Researcher: A methionine at the very tip of the chain marks this site on a Pseudomonas transport-associated OB type 2 domain-containing protein.

The target sequence is: MNFIPLRTQVRDGQCFGLLDSGQARCELPLGAAAELEGRELILGVRPEQIQLAGAAAALPSLRAEVEVVEPTGPDTLVFVSLNQTKVCCRLAPDAAPQAGSSLELQFDPARVLLFDAASGERLRPGKRQATEGKVAQLKRG

The starting 67-residue minibinder is: QLFDEIERELYELARKGERDYRKYARYFLRRGLTARQARMMLEFLEEAEAPEEAIRHIEEYLRMLAQ

This is the structural model for those sequences.
Amino acid sequence: MNFIPLRTQVRDGQCFGLLDSGQARCELPLGAAAELEGRELILGVRPEQIQLAGAAAALPSLRAEVEVVEPTGPDTLVFVSLNQTKVCCRLAPDAAPQAGSSLELQFDPARVLLFDAASGERLRPGKRQATEGKVAQLKRG
Amino acid sequence: QLFDEIERELYELARKGERDYRKYARYFLRRGLTARQARMMLEFLEEAEAPEEAIRHIEEYLRMLAQ
């Protein structure tokens, strides 16, 4: 499980989370700014939800330096720094990056979780149509 | 790391069909799992569609912490 402290920017009433790898930055759309105002935020993302950038989608992506590579047999664990936080990415077993090289990592804003840093409670701000494939509320929390 | 260790243990408990929720709630307390951490873990497990027994162990822990 990765828990990444976020910095945010607001544009036109929408909040964006900032990811910084030291080499690059990208922005994640988080939802309506009014629902997030005054909160410290944590991004929750599973190692298997961080993938190499592909041609199929215009998802947020950024270049990051590979700090550690751990082959496990069924997969390859790759560790990078995002927002000065060690982040685990779970890649295919034949993905064999070298420590010191760079990868282009992509994130699906529909698959990440957002938390209030103080309470640990999950936040579900109003989302844009880009996530319409999963419009139904998860559950009352 | 505590999150990864407890997540792995929860999947193992579910695989075994372990249902002694009070025993393992006390175990998580001794491991230093906070309510904040357990709340975030529960959301991860639910989003991942984890086995019901894994989810119930964390739910029972949160219930114990709420008195």

Modeller: All structures and outcomes here are predictions, with no experimental support.

Researcher: What happens with F to Y at position 3 and E to R at position 7 in the binder's first helix, plus E to R at position 47 in its third?

Modeller: Predicted binding is reduced. Neither this variant nor the start docks convincingly, so contacts cannot explain it. The start remains the current lead.

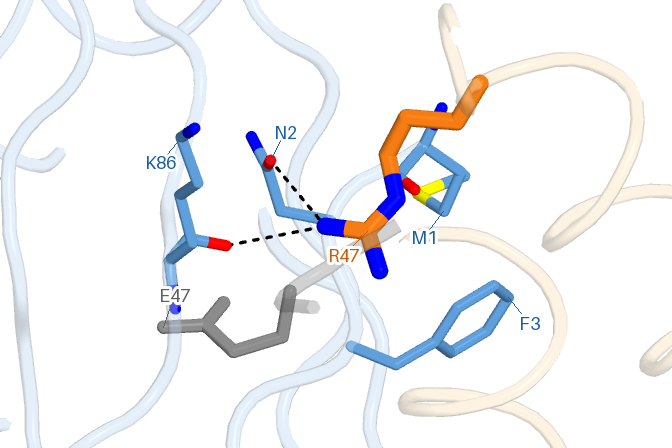
E to R at position 47 (old side chain gray, new orange) near target M1, N2, F3 and K86 (blue), with the old binder overlaid on the new pose. Here and below, any dashes link polar atoms that lie close in one sampled model; only those that persist from model to model count as bonds in the text.

Researcher: And E to G at position 43, F to H at position 44 and E to D at position 47, all in helix 3?

Modeller: The modelled interface improves greatly, making this the current lead. The binder now has a defined placement: G43 grazes target L113, F115 and R122, while H44 rests against target M1 and hydrogen-bonds to R46. Binder D47 forms salt bridges with target R46 and R122. This variant alone cannot apportion the credit.

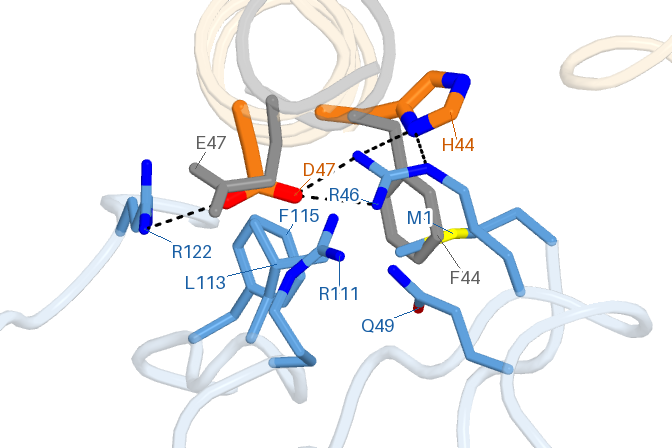
F to H at position 44 and E to D at position 47, with target M1, R46 and R122.

Researcher: What about H to M at position 44, D to E at position 47 and, in the following loop, E to G at position 49?

Modeller: Predicted affinity falls. M44 still touches target M1 but lacks histidine's hydrogen bonding to R46, and E47 keeps a salt bridge only to target R46. Position 49 makes no lasting contact either way.

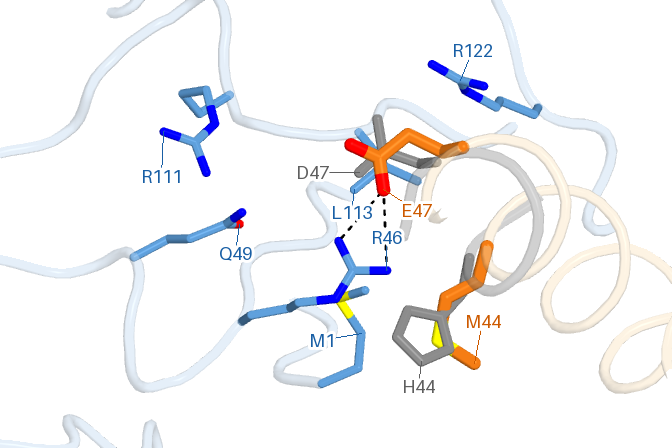
H to M at position 44 and D to E at position 47, with target M1, R46 and R122.

Researcher: Suppose those substitutions at 44 and 47 come with L to Y at position 13, in helix 1?

Modeller: The predicted effect is negative. Position 13 stays off the interface, M44 loses target R46, and E47 touches target L113 and R122 without a salt bridge. The lost polar contacts plausibly contribute.

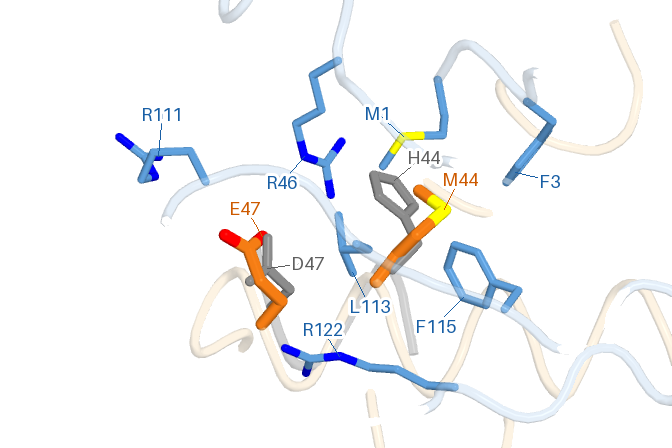
H to M at position 44 and D to E at position 47, with target R46, L113 and R122.

Researcher: How about D to N at position 4, R to I at position 36 and M to L at position 40?

Modeller: Predicted binding is sharply reduced, and docking becomes unreliable. D4 only brushes target M1 in the current lead, but on helix 3, R36 hydrogen-bonds to the target's A117 backbone and M40 nestles against target F3, I42 and F115. Disturbing either could be responsible.

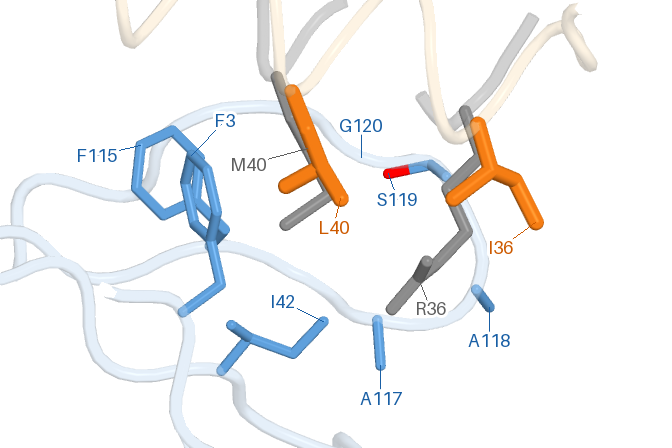
R to I at position 36 and M to L at position 40, with target F3, F115 and A117.

Researcher: And M to V at position 40 alone?

Modeller: That is computed to be strongly unfavorable, leaving no credible placement. Besides its hydrophobic packing, M40 makes a backbone-to-backbone hydrogen bond with target G120. Short, branched valine probably cannot reproduce methionine's flexible reach.

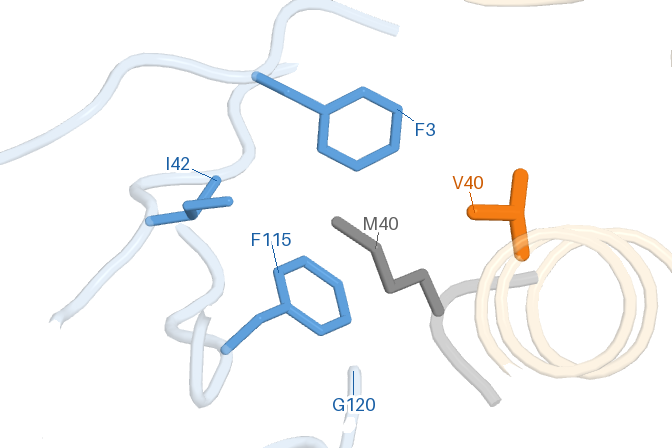
M to V at position 40, overlaid on the earlier pose, with target F3, I42, F115 and G120.

Researcher: What does D to E at position 47 do by itself?

Modeller: Predicted affinity falls steeply. Glutamate keeps the salt bridge to target R122 but loses R46, as does the binder's H44 backbone. The charge is identical, so the extra methylene likely misplaces the carboxylate.

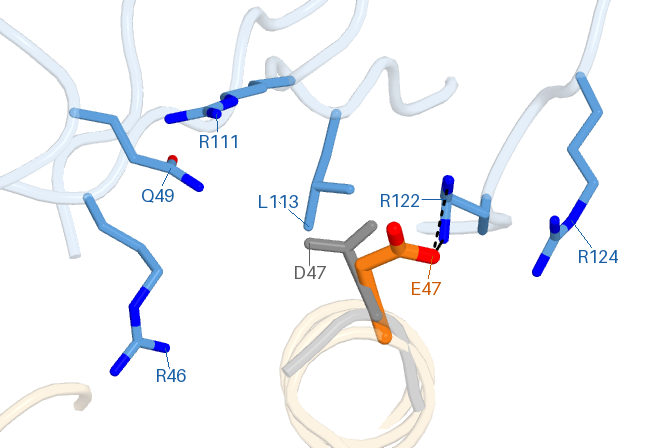
D to E at position 47, with target R46, L113 and R122.

Researcher: And G to E at position 43?

Modeller: The modelled interface deteriorates badly, despite new salt bridges to target R122 and R124. Binder M40 loses its backbone bond to target G120, and H44 its backbone bond to target R46. A side chain here seems to prevent the close approach that glycine allows.

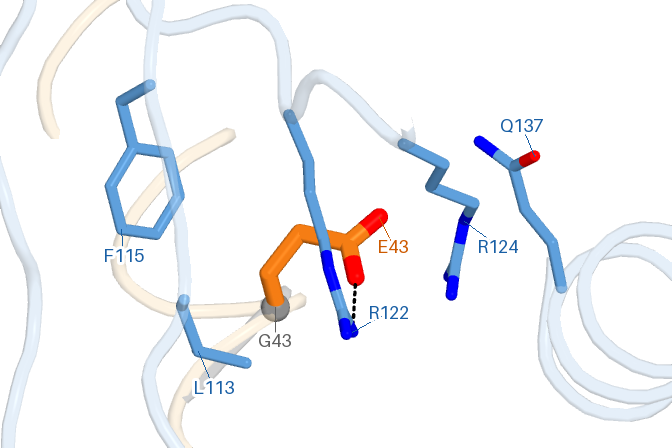
G to E at position 43, with target F115, R122 and R124 and the old binder overlaid on the new pose.

Researcher: What of H to M at position 44, D to E at position 47 and A to D at position 48?

Modeller: The predicted effect is strongly negative. At the end of helix 3, D48 turns a glancing contact with target R46 into a salt bridge, but positions 44 and 47 lose their polar bonds to that arginine. E47, costly alone, may explain much of this.

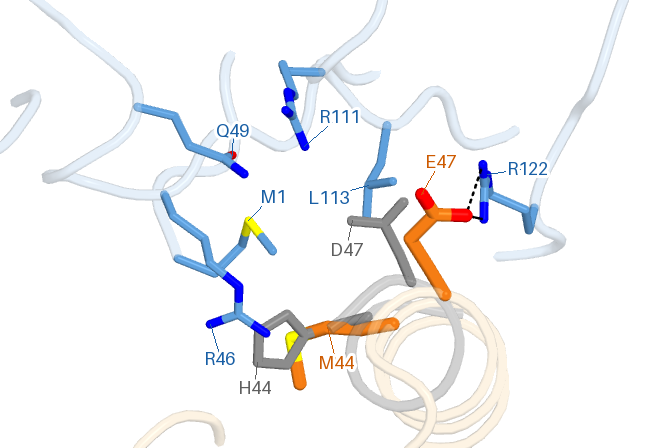
H to M at position 44 and D to E at position 47, with target M1, R46 and L113.

Researcher: How does F to Y at position 3 fare alone?

Modeller: Predicted binding is reduced. Tyrosine stays against target F3 but leaves M1, and binder H44 stops hydrogen-bonding to target R46. The added hydroxyl may suit this nonpolar patch poorly.

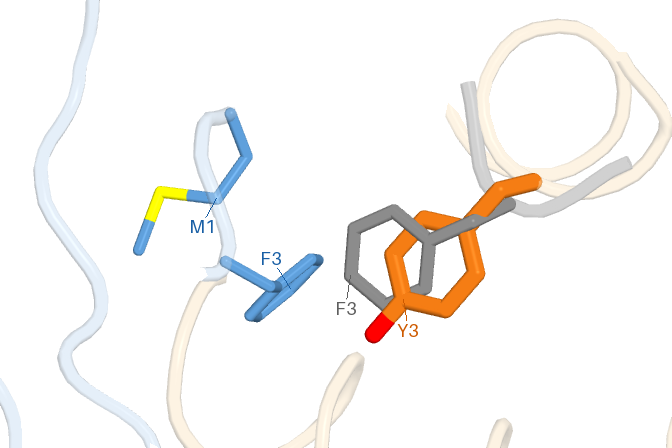
F to Y at position 3, with target M1 and F3.

Researcher: And F to M at position 3?

Modeller: Predicted affinity rises, and this becomes the current lead. Methionine likewise keeps only target F3, and H44 loses the same hydrogen bonds, so those losses alone cannot explain tyrosine's result. Here, binder E7 gains a hydrogen bond to the target's M1 backbone and A48 settles against target R46. A flexible, nonpolar side chain may permit better seating.

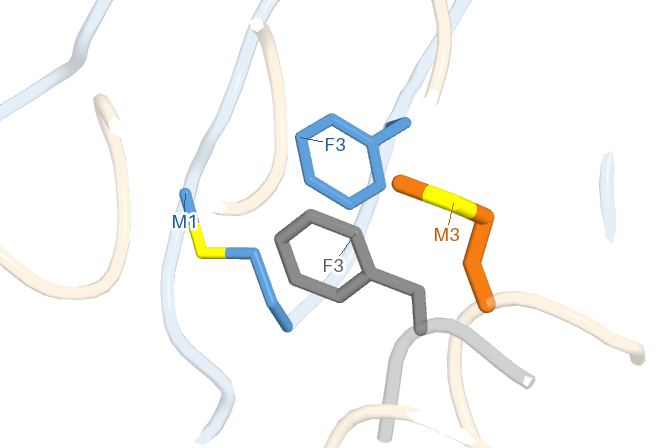
F to M at position 3, with target M1 and F3.

Researcher: What about R to Q at position 36, R to K at position 39 and A to Q at position 48, along helix 3?

Modeller: The combination is computed to be unfavorable. Q36 retains the bond to target A117 but loses A118, while K39 gives up arginine's hydrogen bond to target S119 and salt bridge to E121. A new hydrogen bond from Q48 to target R46 apparently cannot compensate.

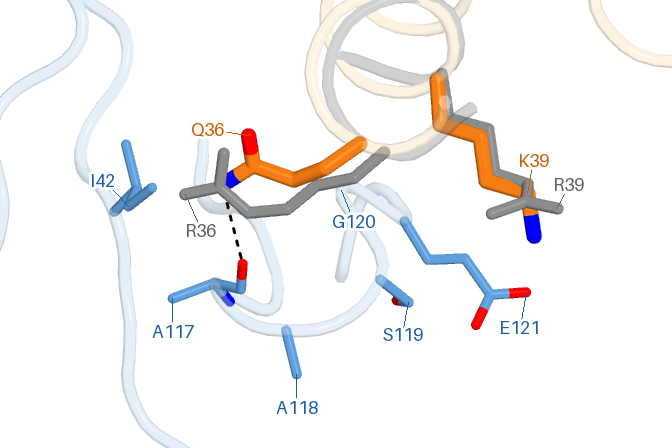
R to Q at position 36 and R to K at position 39, with target A117, S119 and E121.

Researcher: And G to L at position 43, H to E at position 44 and A to V at position 48?

Modeller: Predicted affinity falls sharply, with no dependable docking. In the current lead, these positions face target M1, R46, L113, F115 and R122. Crowding by leucine would fit the result for glutamate at 43, but no substitution is isolated here.

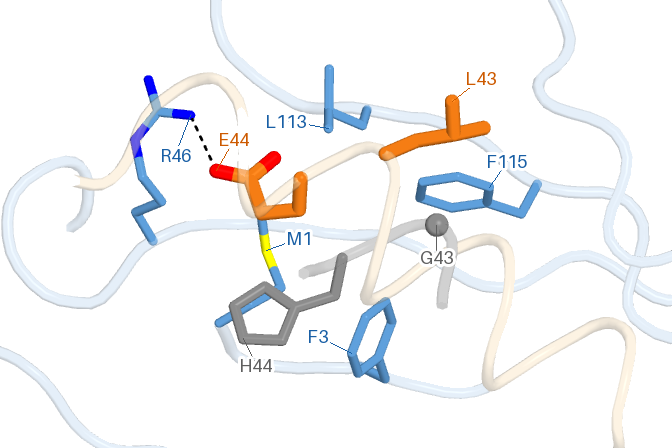
G to L at position 43 and H to E at position 44, with target M1, R46 and F115.

Researcher: What does H to I at position 44 give?

Modeller: The modelled interface improves, and the substitution joins the current lead. Isoleucine keeps target M1 and trades R46 for F3, suggesting that hydrophobic packing serves well here. Binder D4 replaces E7 in bonding to the target's M1 backbone.

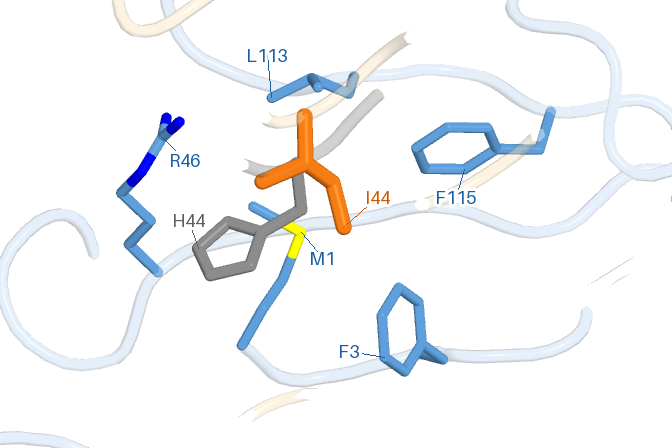
H to I at position 44, with target M1, F3 and R46.

Researcher: And R to Y at position 39?

Modeller: The predicted effect is negative. Tyrosine lies against target G120 and E121 but lacks arginine's hydrogen bond to the S119 backbone, which probably helps secure that loop.

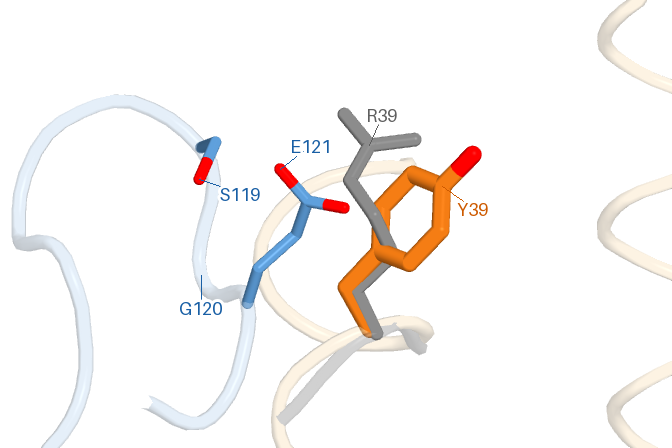
R to Y at position 39, with target S119, G120 and E121.

Researcher: How about I to F at position 44, D to Y at position 47 and A to Q at position 48?

Modeller: Predicted binding is greatly reduced. F44 touches more of the target and Q48 hydrogen-bonds to target R46, but neutral Y47 cannot form salt bridges with target R46 and R122. The lost charge pairing plausibly outweighs the added packing.

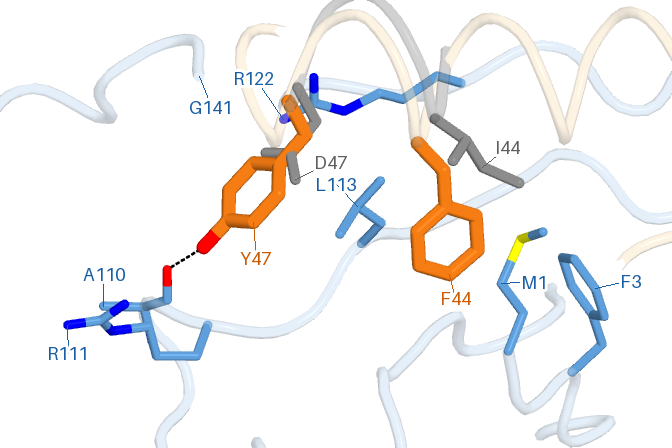
I to F at position 44 and D to Y at position 47, with target M1, F3 and R122.

Researcher: And M to W at position 3, R to V at position 36 and M to Y at position 40?

Modeller: The modelled interface deteriorates severely, leaving the placement uncertain. Bulky rings may not fit where the methionines meet target F3, and valine's side chain cannot hydrogen-bond to target A117. Their separate effects are unresolved.

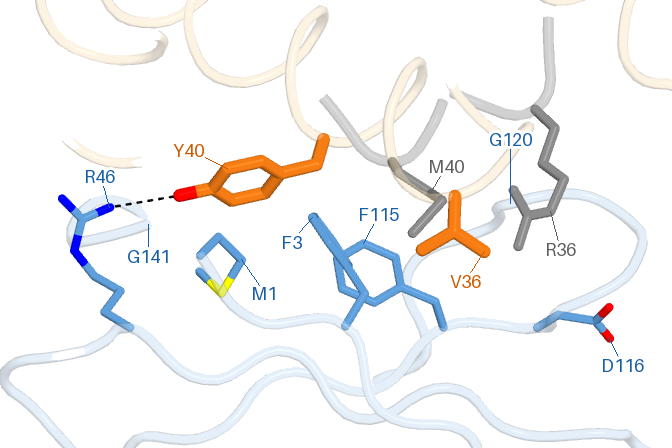
R to V at position 36 and M to Y at position 40, with target F3, F115 and G120.

Researcher: What about I to F at position 55, in helix 4?

Modeller: It is computed to be highly unfavorable, though neither residue steadily touches the target. Binder M3 and D4 lose their contacts, while H57 and Y61 meet target R46 and F3, respectively. The larger ring may disturb helix packing and reorient the binder.

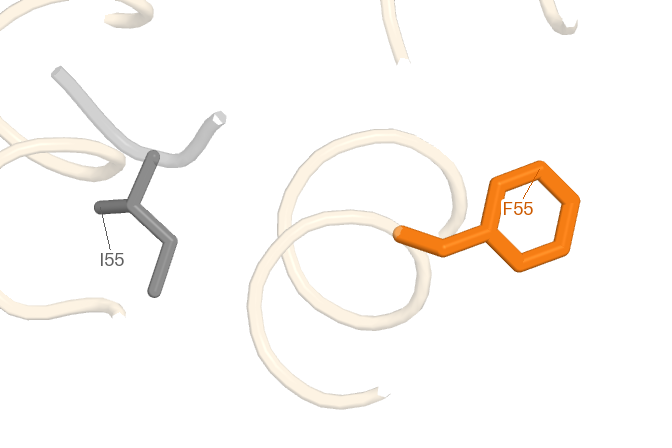
I to F at position 55, with the old binder overlaid on the new pose.

Researcher: Which design comes out best overall?

Modeller: The one carrying M3, G43, I44 and D47. Its interface is confidently modelled, and predicted binding is greatly improved over the start.

Its sequence is: QLMDEIERELYELARKGERDYRKYARYFLRRGLTARQARMMLGILEDAEAPEEAIRHIEEYLRMLAQ

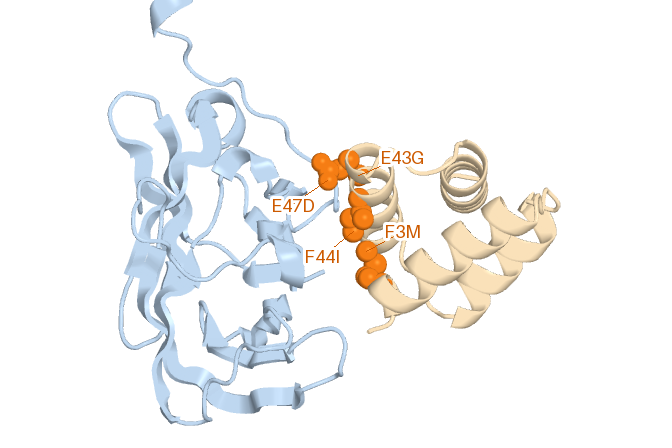
The final complex, with the target pale blue, the binder pale orange and side chains that differ from the start as orange spheres.

Researcher: So what does this target want from a binder?

Modeller: The predictions favor a closely seated helix 3, with methionine at 40 against target F3 and F115, glycine at 43 for clearance, and aspartate at 47 pairing with target R46 and R122. Nonpolar, nonaromatic M3 and I44 cover the patch around target F3. Arginines at 36 and 39 hydrogen-bond to the target's loop backbone, supported by binder D4 at target M1 and binder E46 at target R124.

They disfavor bulk at 43, valine at 40, tyrosine at 3 or 39, phenylalanine at 55 and even the conservative glutamate at 47. Extra salt bridges bring no predicted gain when they come at the cost of this close fit.